Engineer: The target is a bacterial hemerythrin-like domain-containing protein: MLGGMAGPFDILHHQHRELEELLERLASESDTEEMTHGQEALARLLRLHSRLEERCVQPLLTRVEGRARAREEAEDHLTLRELMEELQELTPRGVEWQARLFTLEDQVVAHVQATEHGVLPRLSASLDADELEELGHDLALTYEELLDRSQHPPAPGRGALLEPLHWDA

The starting minibinder is: MLTLRERREQFLSEKGPELLRRRQAKLRRLDASGSGGASPRTRRRVARMIRFLERALRRYRRRRRRR

In silico complex, binder last:
């Protein structure tokens, strides 16, 4: 199937599907080691996805719809970050962990809906063809940069003790 | 065995109401302590859980009534 050069937002759509799949798997997983790996994968993808949207989408949203609207969308990323950090602090499968997982799932679903059915269509309607092509290139290049940093993180110890290095970089 | 929706519904039916009550009580205690008692992050965490539970329990109860 031809998925490589579809629309400019294909990377974001793909990441949304991956987020949904990781949440589904984590909610149904019973093995402790697999749950730990799943949480780490989810945290990594959320961070990469949030950074990608912050660097490539948020500036255009600010231009198209103004700072107030862009700040509302940026608050989604803060909420997702806090929920992911909270989930990682909890004992898997416990009551509080499950409550936090379902809260995170709810927020991810809301974010995906707002992005795919709100933000991205508005950008498509507001940007001309050259701007959309440029955005697609920016997304692809930034995605590769962020993916590379995720797989080859800076030396240990950067970002001080007691903080999750992956989320703050 | 159970789908994600079924797992969420089971959780809400078994644990949701009591967890909501506990979180509402905690929020009242945090608000009674004033600005010097708890971090803003702690308050946000509690409030967010309350909003989720309220919304989720409403949806769950509506779905059960339609059955």

Analyst: All structures and binding outcomes here are computed, not measured.

Engineer: Does Arg8Asn, in the binder's first helix, cost us any binding?

Analyst: The starting design has no reliable pose, so Arg8's partners are unknown. Yes, predicted binding drops. The side chain loses length and charge, but this variant is also unplaced, so contacts cannot explain why.

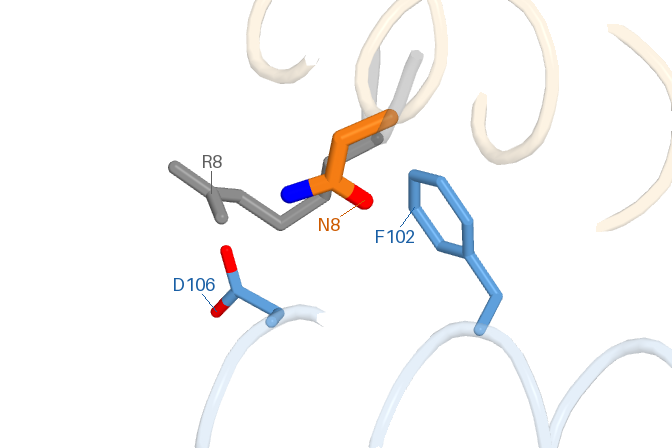
Arg8Asn near target Phe102 and Asp106, with the old binder overlaid on the new pose, the old side chain gray, the new orange and target residues blue. Dashes in these pictures mark polar contacts in a single prediction; a bond that most other predictions lack is treated as absent in the text.

Engineer: Summarise the consequence of Leu19Ala in helix 1 with Arg41Lys and Arg44Ala in helix 2.

Analyst: Reduced predicted binding. The alanines remove a hydrophobic side chain and a positive charge, but the pose stays uncertain and no substitution can be singled out.

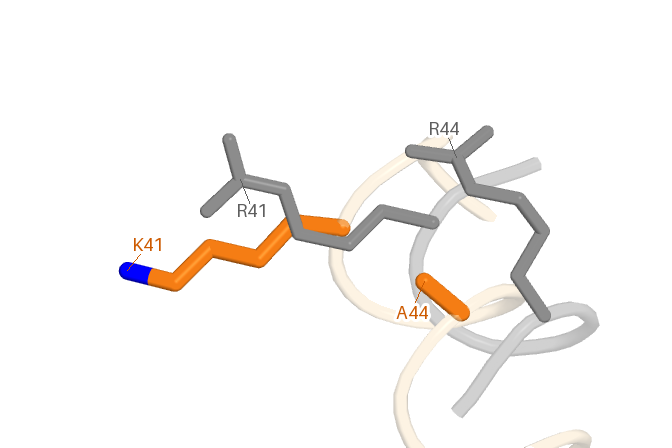
Arg41Lys and Arg44Ala, overlaid on the new pose, with no target residue close enough to draw.

Engineer: Hypothetically, would Arg48His in helix 2 make binding worse or better?

Analyst: Worse, by prediction. Histidine is shorter and mostly neutral, though no dependable contacts show whether that matters.

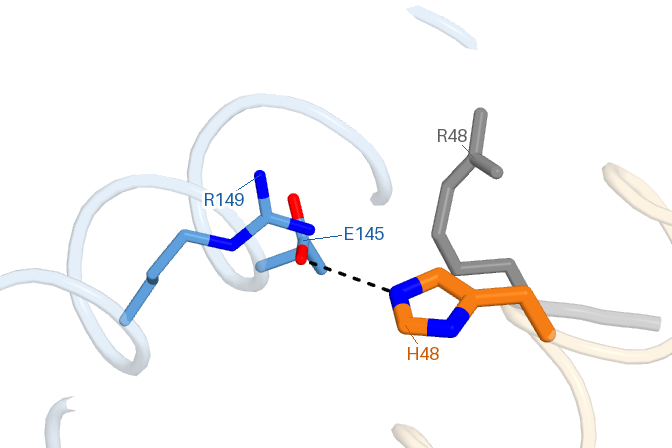
Arg48His, overlaid on the new pose, near target Glu145 and Arg149.

Engineer: Does Lys15His in helix 1 leave binding intact?

Analyst: Yes, predicted binding is essentially untouched. Placement remains unresolved, and the starting design stays the incumbent.

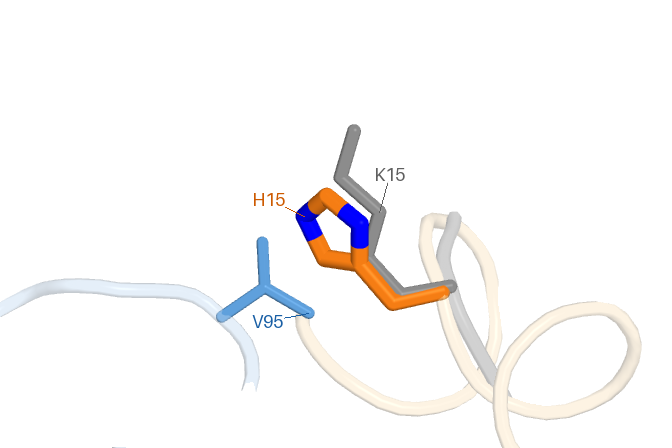
Lys15His beside target Val95.

Engineer: Is it true, as my colleague thinks, that Phe11Tyr in helix 1 with Arg44Phe binds more poorly?

Analyst: Yes, the prediction agrees. One adds a hydroxyl and the other trades charge for a ring, but without a settled pose the cause is unclear.

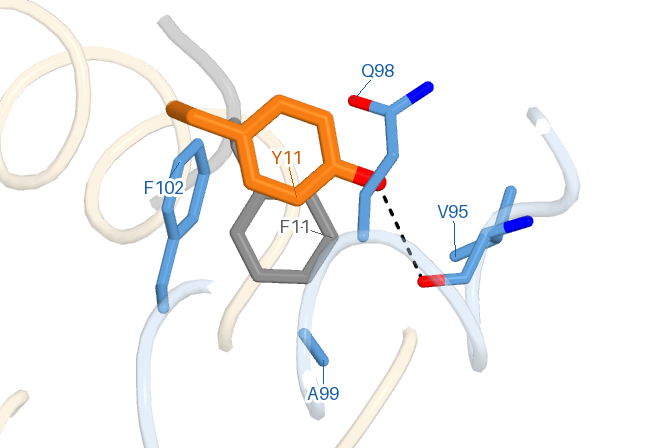
Phe11Tyr among target Val95, Gln98, Ala99 and Phe102.

Engineer: Is the Leu4Met variant, altered early in helix 1, a poorer binder?

Analyst: No, it is modelled as equivalent, and still uncertainly placed. Both side chains are hydrophobic, and leucine stays.

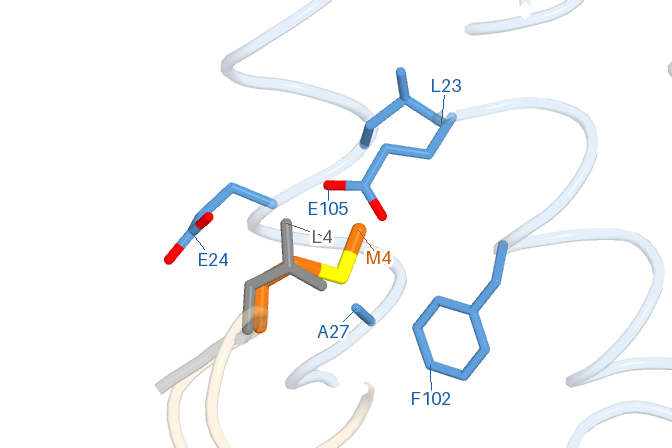
Leu4Met among target Leu23, Glu24, Ala27, Phe102 and Glu105.

Engineer: Does Arg23His in helix 1, with Arg44Asn and Arg48Lys, cost us anything?

Analyst: Yes, computed binding weakens. The binder sheds positive charge, but there are no trustworthy contacts to interpret.

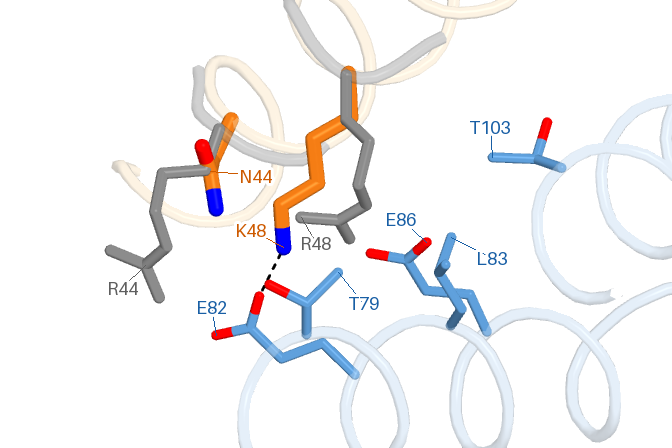
Arg48Lys and Arg44Asn near target Thr79, Glu82, Leu83, Glu86 and Thr103.

Engineer: Summarise the effect of Leu19Phe together with Arg45Lys, a helix 2 substitution.

Analyst: Reduced binding is predicted. Hydrophobicity and charge are preserved while shapes change, and the unsettled pose offers no explanation.

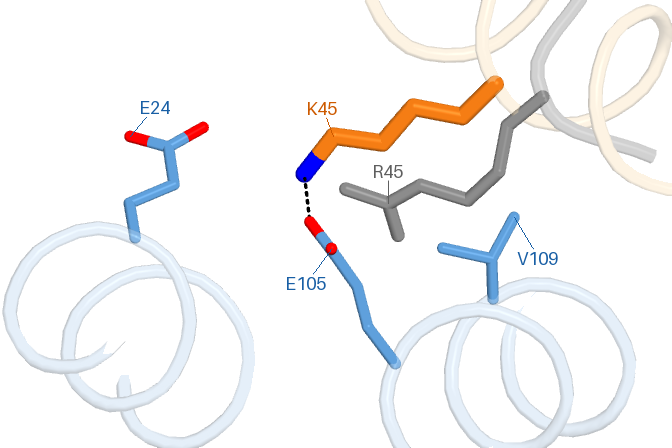
Arg45Lys, overlaid on the new pose, near target Glu24, Glu105 and Val109.

Engineer: Would Arg8Tyr, Leu19Asn and Arg44Asn together make binding worse or better?

Analyst: Worse, as modelled. Positive charges go and a hydrophobic position turns polar, again without a credible pose.

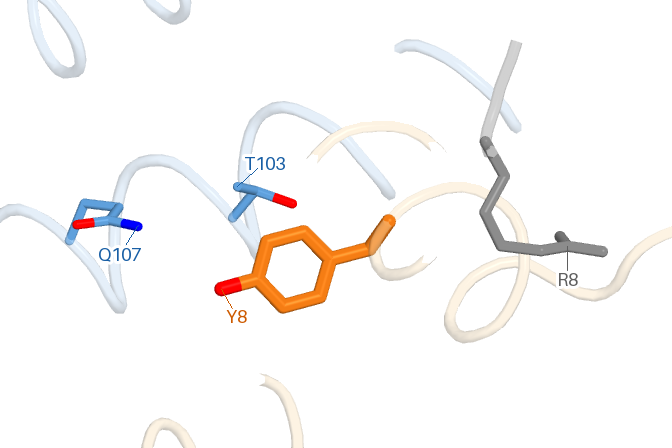
Arg8Tyr, overlaid on the new pose, near target Thr103 and Gln107.

Engineer: Does Arg8Trp, with Arg48His and Arg55Lys in helix 2, leave binding intact?

Analyst: No, it impairs predicted binding, and placement stays doubtful. Arg48His is unfavorable alone, so it may contribute. The incumbent is still the starting design.

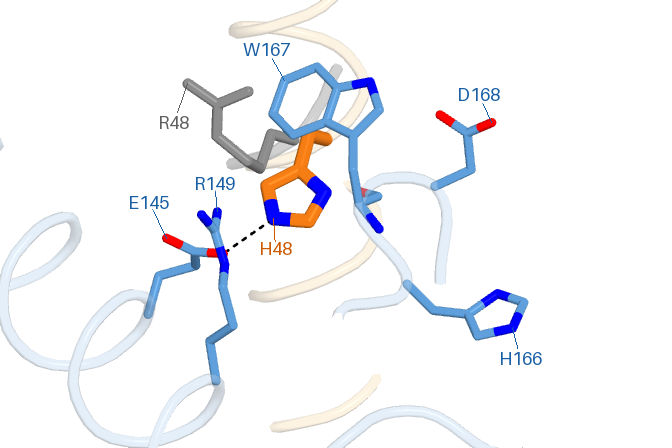
Arg48His, overlaid on the new pose, near target Glu145, Arg149, His166, Trp167 and Asp168.

Engineer: My colleague thinks Arg8Lys with Ser33Ala, both in helix 1, binds more poorly. Is that so?

Analyst: Neither old residue has assignable contacts. No, it is predicted to bind more strongly, and both substitutions carry forward. In a now defined pose, Lys8 rests against target Phe102 and forms salt bridges with target Glu105 and Asp106. Lysine plausibly suits this spot, offering a hydrocarbon stem to the ring and a charged tip to the acids. Binder Ala33 makes no lasting contact but might stabilise the helix, so credit cannot be divided.

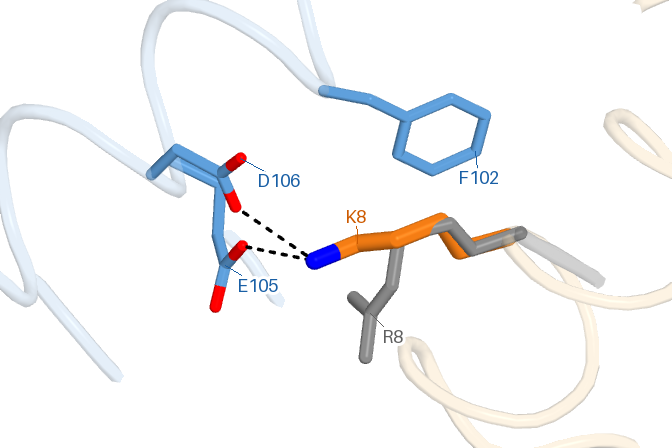
Arg8Lys with target Phe102, Glu105 and Asp106.

Engineer: Is the Arg23Tyr variant a poorer binder than this incumbent?

Analyst: Binder Arg23, in helix 1, forms a salt bridge with target Glu96. No, the variant is predicted to be far better, and becomes the incumbent. Tyr23 hydrogen-bonds to target Glu96 and Arg100. Its neutral hydroxyl can both donate and accept, which probably suits these opposite charges, whereas arginine would attract one and repel the other.

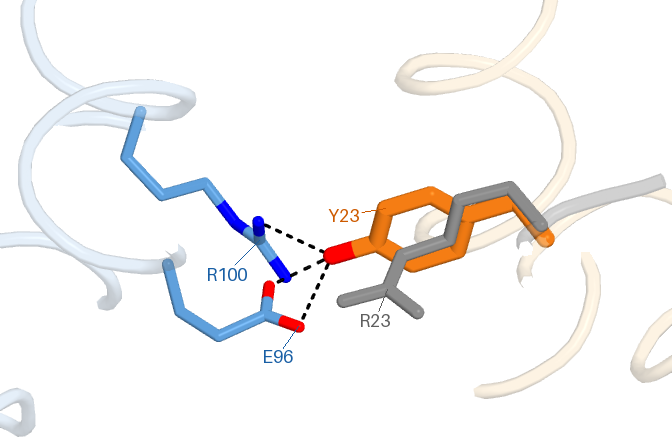
Arg23Tyr with target Glu96 and Arg100.

Engineer: Do Lys8Thr and Met49Tyr together cost us any binding?

Analyst: Binder Lys8 engages target Phe102, Glu105 and Asp106, while Met49 in helix 2 lies against target Ala99 and Arg100. Yes, the predicted loss is large, and neither is kept. The binder can no longer be placed reliably. Threonine cannot form salt bridges, and a rigid tyrosine may crowd the space that flexible methionine fits. Either or both could be responsible.

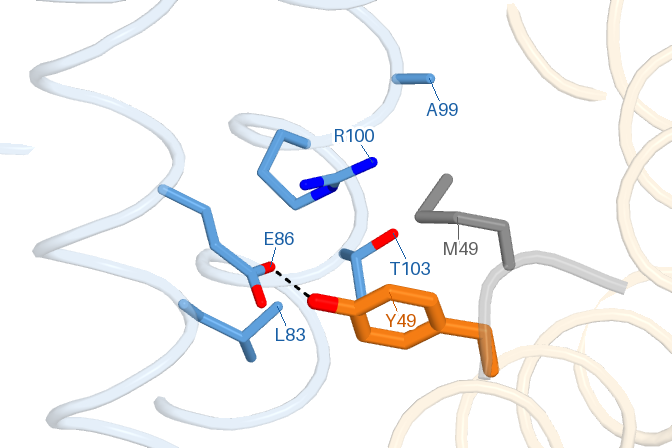
Met49Tyr among target Leu83, Glu86, Ala99, Arg100 and Thr103.

Engineer: Summarise the consequence of Lys15His, Arg45Lys and Leu53Phe.

Analyst: Binder Lys15 leans on target Val95. In helix 2, Arg45 lies against target Glu86 and forms salt bridges with it and Glu89, while binder Leu53 has no consistent partner. Predicted binding is enhanced, and all three carry forward.

Binder Phe53 now reaches target Ala99, and His15 only grazes target Val95. Lys45 lies along target Glu82 and Glu86, keeping the Glu86 bridge but not the one to Glu89. Elsewhere, binder Arg7 loses its hydrogen bond to the target Ala27 backbone, and binder Arg48 its bridge to target Glu86. The larger ring's packing may outweigh those losses, but no variant isolates it.

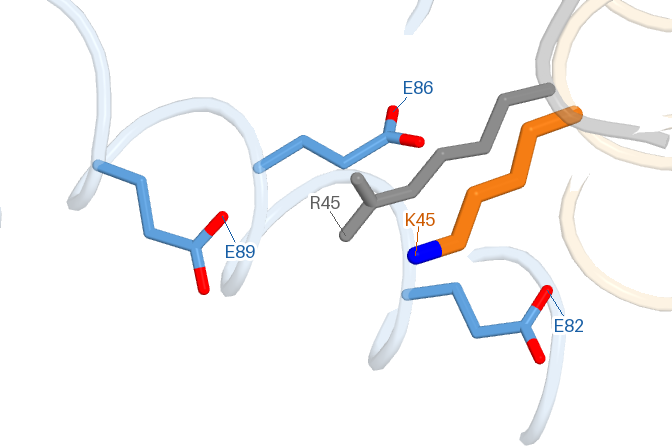
Arg45Lys with target Glu82, Glu86 and Glu89.

Engineer: Hypothetically, would Leu4Met with Arg22Lys, both in helix 1, make binding worse or better?

Analyst: Binder Leu4 nestles among target Leu23, Glu24, Ala27, Phe102 and Glu105, with a backbone hydrogen bond to Glu24. Binder Arg22 has no regular partner. The prediction is neither better nor worse, so the incumbent stands.

Met4 keeps the packing without the hydrogen bond, and Lys22 forms a salt bridge with target Glu96. Binder Arg7 gains contact with target Phe102, while binder Lys45 loses its bridge to target Glu86. These gains and losses may cancel.

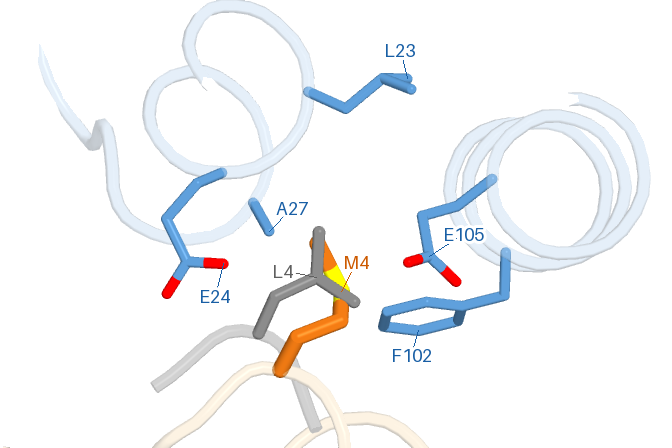
Leu4Met beside target Leu23, Glu24, Ala27, Phe102 and Glu105.

Engineer: Do Leu4Met, Arg29Glu and Arg64Gln leave binding intact?

Analyst: Leu4 starts with those same contacts, while Arg29 in helix 1 and Arg64 in helix 2 make no persistent ones. Yes, predicted binding is essentially unchanged, and the incumbent stays. Met4 loses target Glu24 but keeps its other neighbours, and binder Arg7 again meets target Phe102. Binder Glu29 and Gln64 remain unengaged, which probably explains why their charge changes are tolerated.

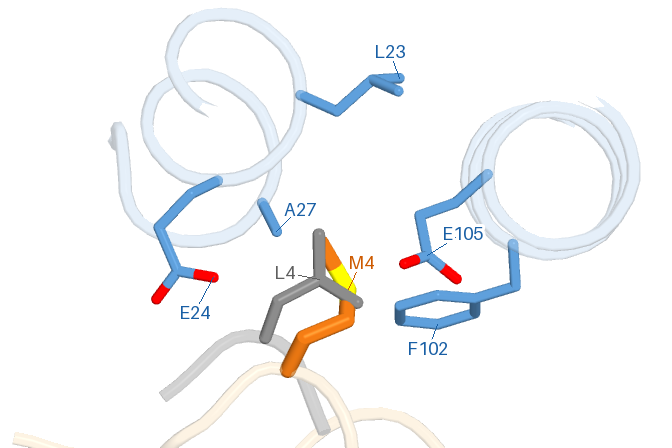
Leu4Met with target Leu23, Glu24, Ala27, Phe102 and Glu105.

Engineer: Which design is best overall?

Analyst: The one carrying Arg8Lys, Lys15His, Arg23Tyr, Ser33Ala, Arg45Lys and Leu53Phe. It has a confidently modelled interface and far better predicted binding than the start: MLTLRERKEQFLSEHGPELLRRYQAKLRRLDAAGSGGASPRTRRKVARMIRFFERALRRYRRRRRRR

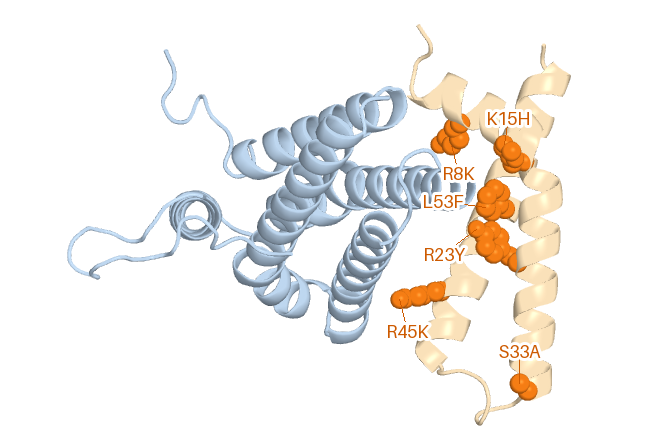
The final complex, with the target pale blue, the binder pale orange and side chains differing from the start as orange spheres.

Engineer: What does this target want from a binder?

Analyst: The predictions favor hydrophobic packing bordered by positive charge. Binder Phe11, Leu19, Met49, Phe52 and Phe53 cover the target's helical face around Val95, Ala99, Phe102 and Thr103. Binder position 4, near target Leu23 and Ala27, accepts leucine or methionine.

Around that patch, binder Lys8 pairs with target Glu105, and binder Arg59 with target Asp106. Binder Arg41, Arg44, Lys45 and Arg48 meet the target's acidic cluster of Glu82, Glu85 and Glu86. The clearest single preference is tyrosine at binder position 23, hydrogen-bonding to target Glu96 and Arg100.

The predictions disfavor asparagine at binder position 8, histidine at 48, and especially Lys8Thr combined with Met49Tyr. Replacing binder Leu19 or Arg44 also looks unfavorable, though that evidence comes only from combined substitutions in uncertain poses.